A loop phenylalanine, in a patch rich in methionine and other nonpolar side chains, is the most distinctive residue of this site on azurin, a small copper protein from Methylobacillus flagellatus.

Target sequence: ASNCEVNVSAGDSMAFNTRSIDIPKSCKEFTVNFAHTGTASKAGMGHNWVLARSADVNDLAKAGVEAGIDKNFIPPNDPRVLAYTPLVGGGEKTSVTFKPSILKDGESYSFYCSFAFHSFMMRGTVKLVD

Starting antibody Fv: VH: QVQLQESGPGLVKPSETLSLTCTVSGFSVSNYFWHWVRQAPGKGLEWLGVILGGRITSYNTPFTSRLTISVDTSKNQFSLKLSSVTAADTAVYYCARDLGLYQLHWGQGTLVTVSS VL: EIVLTQSPDFQSVTPKEKVTITCRASQSFKYFLHWYQQKPDQSPKLLIKHVKTLESGIPSRFSGSGSGTDFTLTINSLEAEDAATYYCQQAFEITITFGQGTKLEIK

In silico complex, binder last:
């Protein structure tokens, strides 16, 4: 395991296992391994991990409801979506790798679940750290 | 199997607080979204509010000053309190389970009459 | 607030006939409309989800269609047991609204 990788999970309680993720600036790539620890189906209780500027999360979540489940509740080709995993259902796992260089010092970033209405409960912060 | 059972007094006096409880079996009340909806006799459906994951509430605008929805995780219940009731609050009150995307699955409902 | 207006409010219908109920929304959306059936003295039952997808156990004589602001519930060959009040519901916003209902009675 490296400090350029993190394990994140969420289950049927609609909560991530963490409220914050620190990304070392030294990481050339960073990986989020995401697991759905519940038993509910993707269609009823799907979860994912989506990275965006904190100011964009609410607008992205609303646009995601319009995009629908077949687009992972993520507006397609939206540059405000910085990284994302697909939706998964209970017992499933997924991952995403991205370059931390897409994040700027002094900006506020969040991760959230894009499944319709989950972002009210399911979000946390992302910070670049030394 | 998941079941919803509304309980509470069938008769409430005007100006008092209407208090109902929905007992959930089969799922944790801390999961999913949980709704209250009512229906006055002979009338349509009126959404009252929702509690999301036991923490976040959203209320229908006319009720924001009078309505409280809360969760008791130890009893696996969620509750409705509606203050300062009048005869206009006479209705069948339904609790409902929402597994996401507001596809509601309803309890049997309980009639609450507001009368002197 | 998204207002849903159903038409008609009431319809007297004959078994075997095709019945159409409409729901007009005050805002445009694609997927986020559900239909409920409520028989006398019963709680509402989910009938059609996401405009056109039948809930499990619902007979194929029921269908849904529409997009934007105009949505339709169709009963292709009415049966006596279909006498009920039908409600549309939007799921586009966290704040739910229902249509005012359409009551179907058998002739």
């Amino acid at each position: 395991a490296s400090n350029c990788e993190v394990n994140v999970s969420a289950g049927d309680s609609m909560a991530f296992n963490t409220r914050s993720i620190d990304i070392p600036k030294s990481c050339k790539e960073f990986t989020v391994n995401f697991a759905h620890t519940g038993t509910a189906s993707k269609a009823g209780m799907g979860h994912n991990w989506v990275l965006a500027r904190s100011a964009d999360v609410n607008d992205l979540a609303k646009a995601g409801v319009e995009a629908g489940i077949d687009k992972n509740f993520i507006p397609p080709n939206d540059p405000r979506v910085l990284a994302y995993t697909p939706l998964v259902g209970g017992g499933e796992k997924t991952s995403v790798t991205f370059k931390p260089s897409i994040l700027k010092d002094g900006e506020s970033y969040s991760f959230y679940c894009s499944f319709a209405f989950h972002s009210f409960m399911m979000r946390g912060t992302v910070k670049l750290v030394d | 199997q998941v079941q919803l059972q509304e309980s509470g007094p069938g008769l409430v006096k005007p100006s008092e607080t209407l208090s109902l409880t929905c007992t959930v079996s089969g799922f944790s009340v801390s999961n999913y979204f949980w709704h209250w909806v009512r229906q006055a006799p002979g009338k349509g459906l009126e959404w009252l509010g929702v509690i999301l994951g036991g923490r976040i509430t959203s209320y229908n605008t006319p009720f924001t000053s009078r309505l409280t929805i809360s969760v008791d995780t130890s009893k696996n219940q969620f509750s409705l309190k509606l203050s300062s009731v009048t005869a206009a609050d006479t209705a069948v009150y339904y609790c409902a389970r929402d597994l996401g995307l507001y596809q509601l699955h309803w309890g049997q409902g309980t009639l609450v009459t507001v009368s002197s | 607030e998204i207002v849903l207006t159903q038409s008609p409010d009431f319809q007297s219908v004959t078994p075997k006939e095709k019945v159409t109920i409409t729901c007009r929304a005050s805002q445009s959306f694609k997927y986020f409309l559900h239909w409920y059936q409520q028989k006398p003295d019963q709680s509402p039952k989910l009938l059609i989800k996401h405009v056109k997808t039948l809930e499990s156990g619902i007979p194929s004589r029921f269908s849904g269609s529409g997009s934007g602001t105009d949505f339709t519930l169709t009963i292709n060959s009415l049966e006596a047991e279909d006498a009920a009040t039908y409600y549309c519901q939007q799921a586009f916003e966290i704040t739910i609204t229902f249509g005012q209902g359409t009551k179907l009675e058998i002739k």

That phenylalanine is F117. Binder residues are marked heavy or light, target residues carry no prefix, and numbering is sequential along each chain. All structures and binding effects here come from computation, not experiment. Each step is compared with the baseline, the best design up to that point.

## Step 1: light F92V

If light F92V is made, the binder is predicted to bind worse. The substitution trades a CDR-L3 ring for a small branched side chain. Neither the start nor the variant can be placed reliably on azurin, so contacts cannot explain the loss.

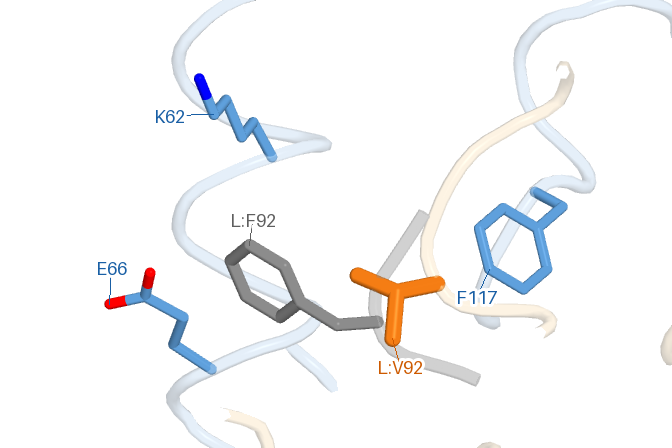
Light F92V, with the old side chain gray, the new one orange, and target K62, E66 and F117 blue. The close-ups each come from a single predicted structure, whose polar contacts are dashed; the discussion ignores those that don't recur across predictions.

## Step 2: heavy I56L and light F92L

Set against the baseline, the variant with heavy I56L and light F92L is inferior in predicted binding. It puts leucines in CDR-H2 and CDR-L3, but its binding geometry is uncertain, and neither substitution can be blamed separately.

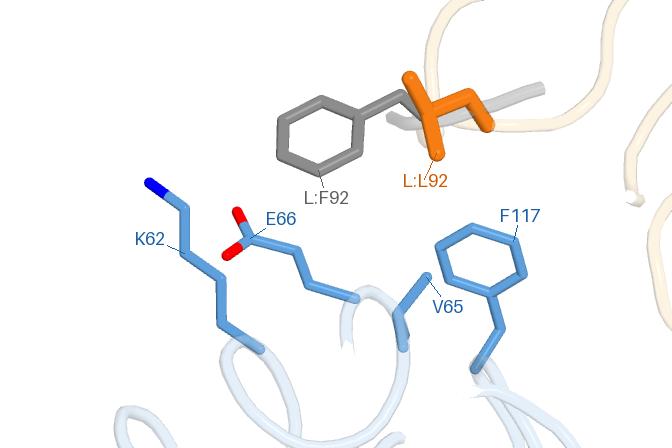
Light F92L with target K62, V65, E66 and F117.

## Step 3: heavy R55I and heavy G100L

Swapped into the baseline, heavy R55I and heavy G100L impair modelled binding. CDR-H2 loses a charged hydrogen-bond donor and CDR-H3 a flexible glycine. Either could matter, but there is no dependable complex to inspect. The start remains the baseline.

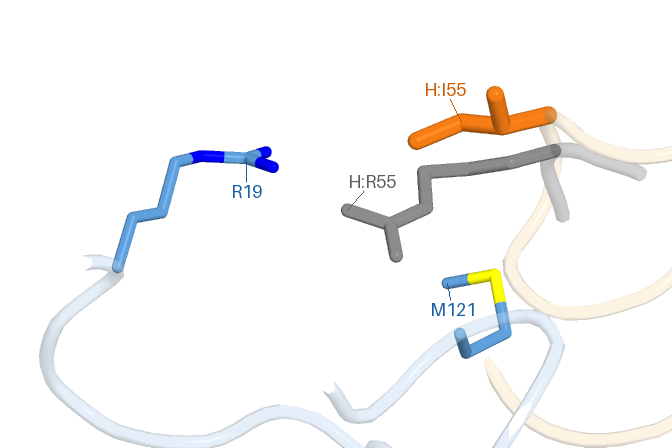
Heavy R55I with target R19 and M121.

## Step 4: heavy Y102Q

With heavy Y102Q, binding rises sharply, per the model. The Fv now takes a well-defined position, with this CDR-H3 glutamine lying against F117. The tyrosine's contacts are unknown, but its rigid ring may be too bulky beside F117, where a slimmer, flexible side chain can fit. This variant becomes the baseline.

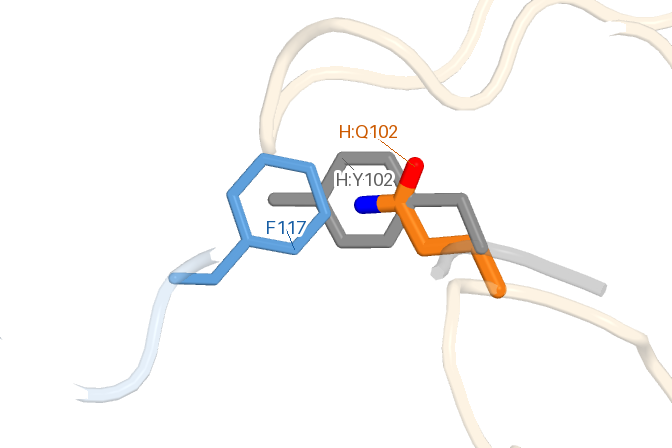
Heavy Y102Q with target F117.

## Step 5: heavy G53Y

If heavy G53Y is made, the binder is expected to bind far worse. The CDR-H2 glycine just grazes M14 and M121, and with tyrosine the complex loses its defined arrangement. The loop probably passes too close to these methionines to accommodate a ring. Glycine stays.

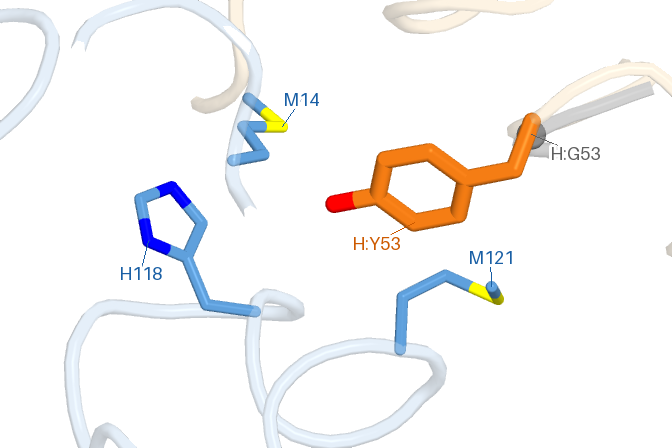
Heavy G53Y with target M14, H118 and M121, the old binder superimposed on the new pose.

## Step 6: light F32L and light F92L

Compared with the baseline, the variant with light F32L and light F92L is far superior in computed binding. In CDR-L1, light F32 rests on V65 and F73, and its replacement keeps V65. In CDR-L3, light F92 rests on V65 and E66, and its replacement keeps E66.

Although the leucines touch less, hydrogen bonds appear elsewhere, from heavy R55 to the backbone of S13 and M14 and from light Y31 to the backbone of V65. Less bulk against the helix bearing V65 and E66 may let the whole Fv seat better. Both substitutions are carried forward.

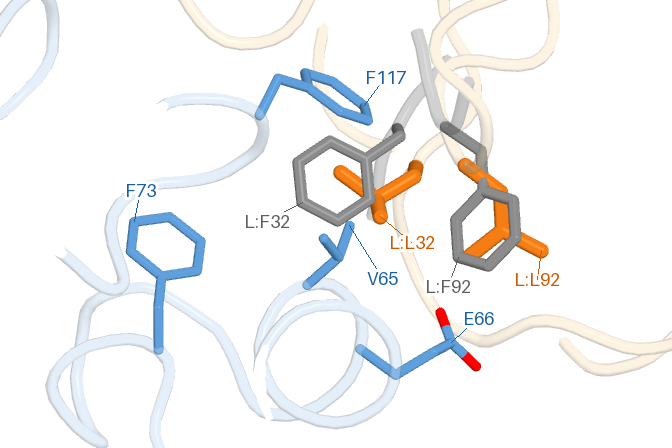
Light F32L and light F92L with target V65, E66, F73 and F117.

## Step 7: heavy Y32H and light L92V

Introduced together, heavy Y32H and light L92V severely impair predicted binding. The CDR-H1 tyrosine packs against M45, whereas histidine only skims D12, M14 and M45. Light V92 still meets E66. Some contacts form elsewhere, but heavy N31 and heavy R55 both lose their hydrogen bonds to S13. A looser hold on that loop is a plausible cause, though the substitutions are not separated. Neither is kept.

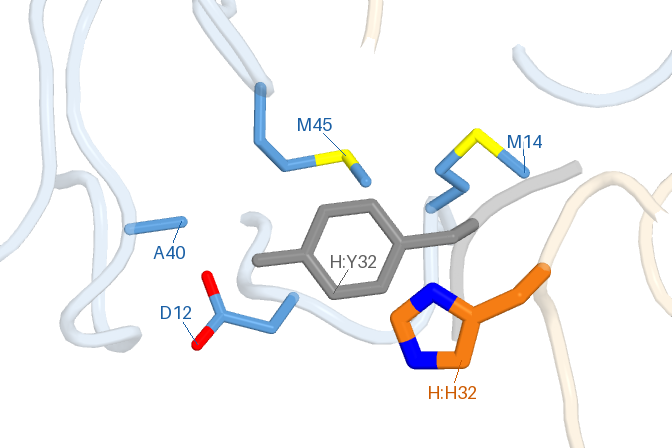
Heavy Y32H with target D12, M14, A40 and M45.

## Step 8: light L32F

With light L32F, binding drops steeply, per the model. The restored ring contacts V65 as leucine does, yet the hydrogen bonds gained in step 6 disappear. This reversion isolates light 32: with leucine at light 92, the smaller side chain matters here, apparently because it lets other residues reach the target's backbone. Light L32 stays.

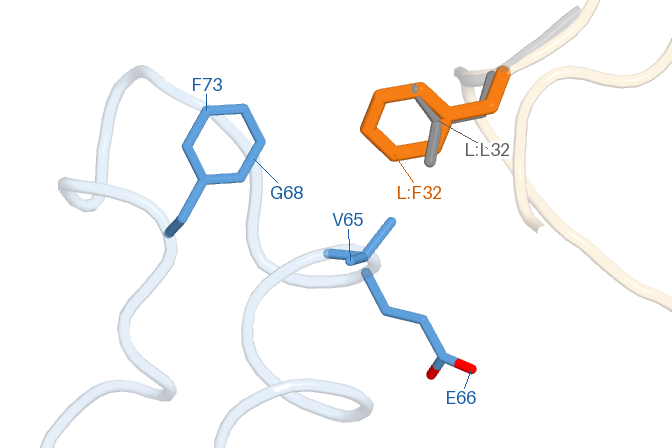
Light L32F with target V65, E66, G68 and F73.

## Step 9: light I94V

If light I94V is made, the binder is predicted to bind about equally well. The CDR-L3 isoleucine spans F117 and F120. The shorter valine keeps only F117, while heavy Y32 picks up A40. Reaching F120 from here seems dispensable, but the baseline keeps isoleucine.

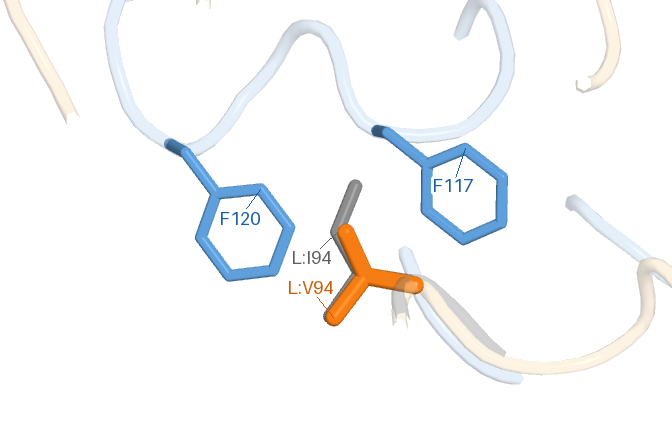
Light I94V with target F117 and F120.

## Step 10: heavy F33Y and heavy G100H

Set against the baseline, the variant with heavy F33Y and heavy G100H is far inferior in modelled binding. Heavy F33, in CDR-H1, nests among M14, F117 and H118. Tyrosine instead meets F115 and F117 and hydrogen-bonds to the A116 backbone. In CDR-H3, glycine merely brushes G44, whereas histidine presses on I69, F73 and F115.

The Fv shifts, taking heavy N31 off D12 and S13 and heavy Y32 off M45. Added bulk at either position may displace it, and the new contacts do not appear to compensate. Both substitutions are dropped.

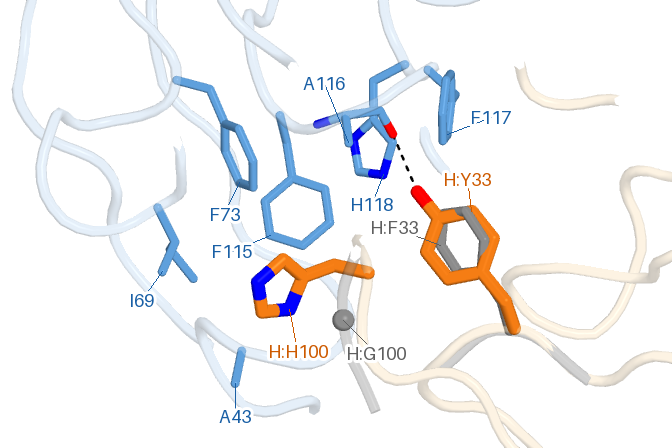
Heavy F33Y and heavy G100H with target residues including I69, F73, F115, A116 and F117, the old binder superimposed on the new pose.

## Step 11: light S28H

Swapped into the baseline, light S28H leaves predicted binding essentially unaltered. The CDR-L1 serine has only a glancing contact with E66, and histidine finds no lasting partner, as fits a position at the rim of the interface. Serine is retained.

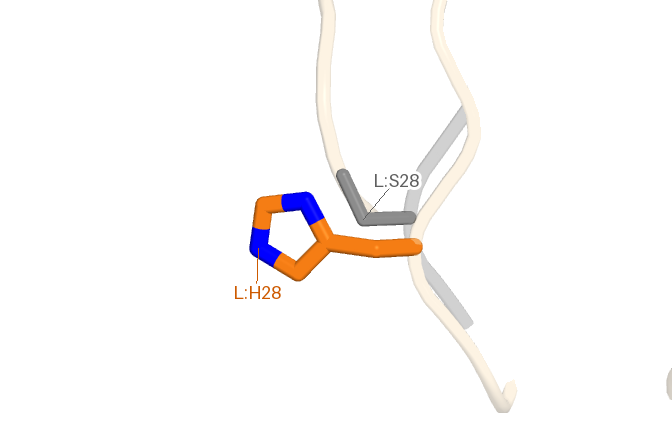
Light S28H, with no target residue near enough to draw.

## Step 12: heavy Q103P and light L92F

With heavy Q103P and light L92F, computed binding drops. Heavy 103 has no stable target contact either way, though proline could constrain CDR-H3. The ring at light 92 adds K62 and V65 to leucine's contact with E66. Meanwhile, heavy N31 and heavy R55 lose their bonds to S13, and heavy F33 leaves H118. Either substitution could be unsettling the heavy chain, and neither is kept.

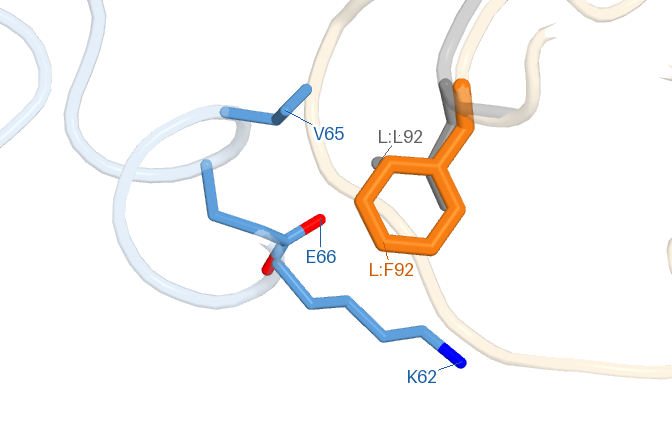
Light L92F with target K62, V65 and E66.

## Step 13: heavy N31Y

If heavy N31Y is made, the binder is expected to bind far worse. The CDR-H1 asparagine lies against D12 and hydrogen-bonds to the S13 backbone. Tyrosine touches both residues without making that bond, and heavy R55 loses its own bond to S13. A compact amide seems to suit this stretch of backbone much better than a ring, and asparagine stays.

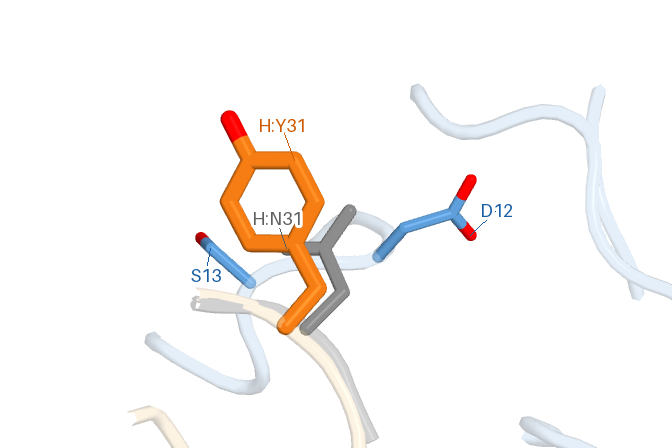
Heavy N31Y with target D12 and S13.

## Step 14: light Y31H and light E93W

Against the baseline, the variant with light Y31H and light E93W is far inferior in predicted binding. Light Y31 bonds to the V65 backbone and lies along E66 and G68. The shorter histidine loses the bond and scarcely reaches the other two. In CDR-L3, tryptophan exchanges glutamate's faint contact with F117 for packing against K62. Losing the tyrosine's hold is a likely cause, but the tryptophan may contribute. The baseline stands.

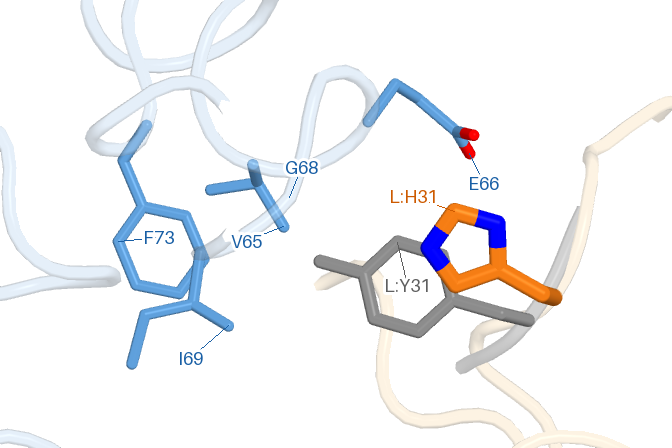
Light Y31H with target V65, E66, G68, I69 and F73.

## Step 15: heavy S58I

Placed in the baseline, heavy S58I boosts modelled binding. The CDR-H2 serine makes no consistent contact with azurin, while isoleucine reaches F120. Covering that helix phenylalanine with a larger, nonpolar side chain probably accounts for the gain. The substitution is carried forward.

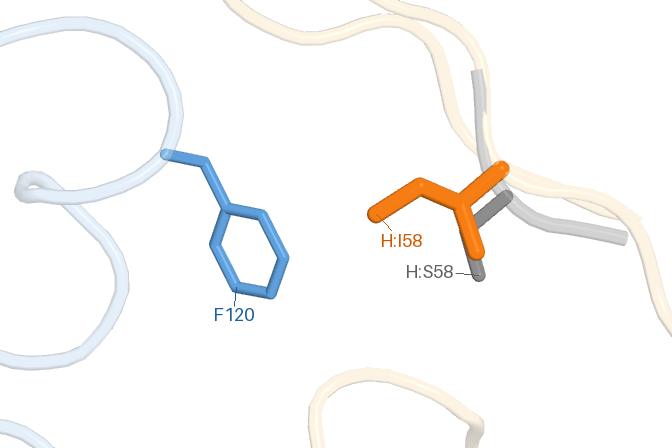
Heavy S58I with target F120.

## Step 16: heavy L52F and light F29N

With heavy L52F and light F29N, binding falls sharply, per the model. Heavy L52, in CDR-H2, sits on F120 and M121, and phenylalanine adds M14. However, heavy N31 loses its bond to S13, heavy Y32 leaves M45, and heavy F33 leaves F117. Light F29 hardly touches E66, and asparagine has no steady contact. The new ring may crowd CDR-H1, or CDR-L1 may miss the support of its phenylalanine. Neither substitution is kept.

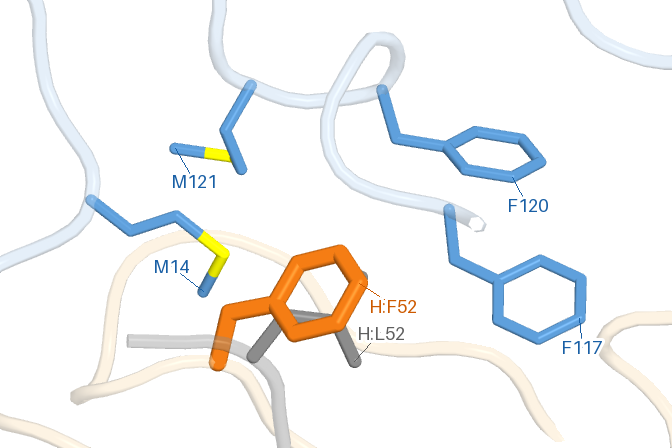
Heavy L52F with target M14, F117, F120 and M121.

## Step 17: heavy L52V

If heavy L52V is made, the binder is predicted to bind about as well. Valine keeps M121 and exchanges F120 for M14, so one nonpolar contact seems to stand in for another. The baseline keeps leucine.

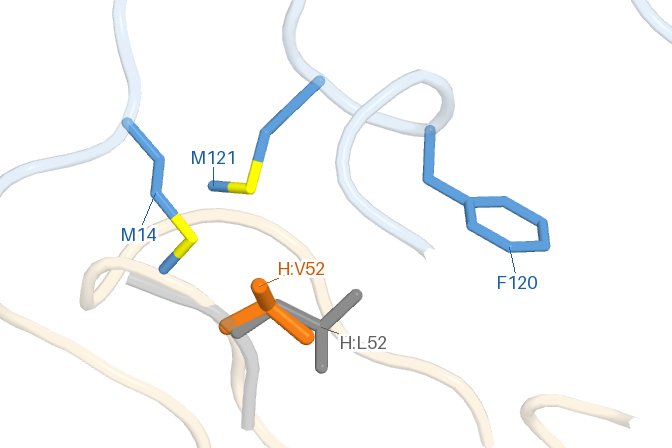
Heavy L52V with target M14, F120 and M121.

## The best design and what the site favors

The best design is the step 15 variant, carrying heavy S58I, heavy Y102Q, light F32L and light F92L. Its interface is modelled with confidence, and its predicted binding is far better than that of the start.

Final sequence: VH: QVQLQESGPGLVKPSETLSLTCTVSGFSVSNYFWHWVRQAPGKGLEWLGVILGGRITIYNTPFTSRLTISVDTSKNQFSLKLSSVTAADTAVYYCARDLGLQQLHWGQGTLVTVSS VL: EIVLTQSPDFQSVTPKEKVTITCRASQSFKYLLHWYQQKPDQSPKLLIKHVKTLESGIPSRFSGSGSGTDFTLTINSLEAEDAATYYCQQALEITITFGQGTKLEIK

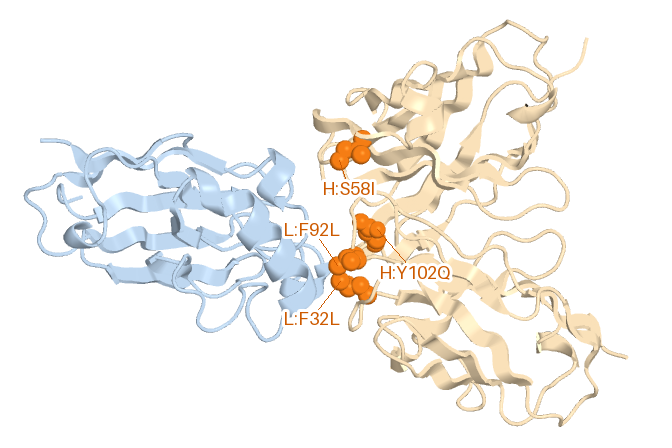
The whole final complex, with azurin pale blue, the binder pale orange, and side chains that differ from the start as orange spheres.

The predictions favor a largely nonpolar cover over M14, F117, F120 and M121. Heavy F33, heavy Q102 and light I94 meet F117, while heavy L52, heavy I56 and heavy I58 supply aliphatic packing on the helix at F120 and M121. Valine is tolerated at heavy 52 or light 94. Heavy Y32 extends the cover to A40 and M45, and heavy L101 to F73.

They also favor hydrogen bonds to the target's backbone in two places: asparagine at heavy 31 and arginine at heavy 55 for the loop at S13 and M14, and tyrosine at light 31 for V65. Beside that tyrosine, light K30 engages E66, and leucine is preferred at light 32 and, less certainly, at light 92.

The main thing to avoid is misplaced bulk. Tyrosine at heavy 31, heavy 53 or heavy 102 and phenylalanine at light 32 each carry a large predicted penalty, and variants that gain packing while losing the backbone hydrogen bonds consistently fare worse.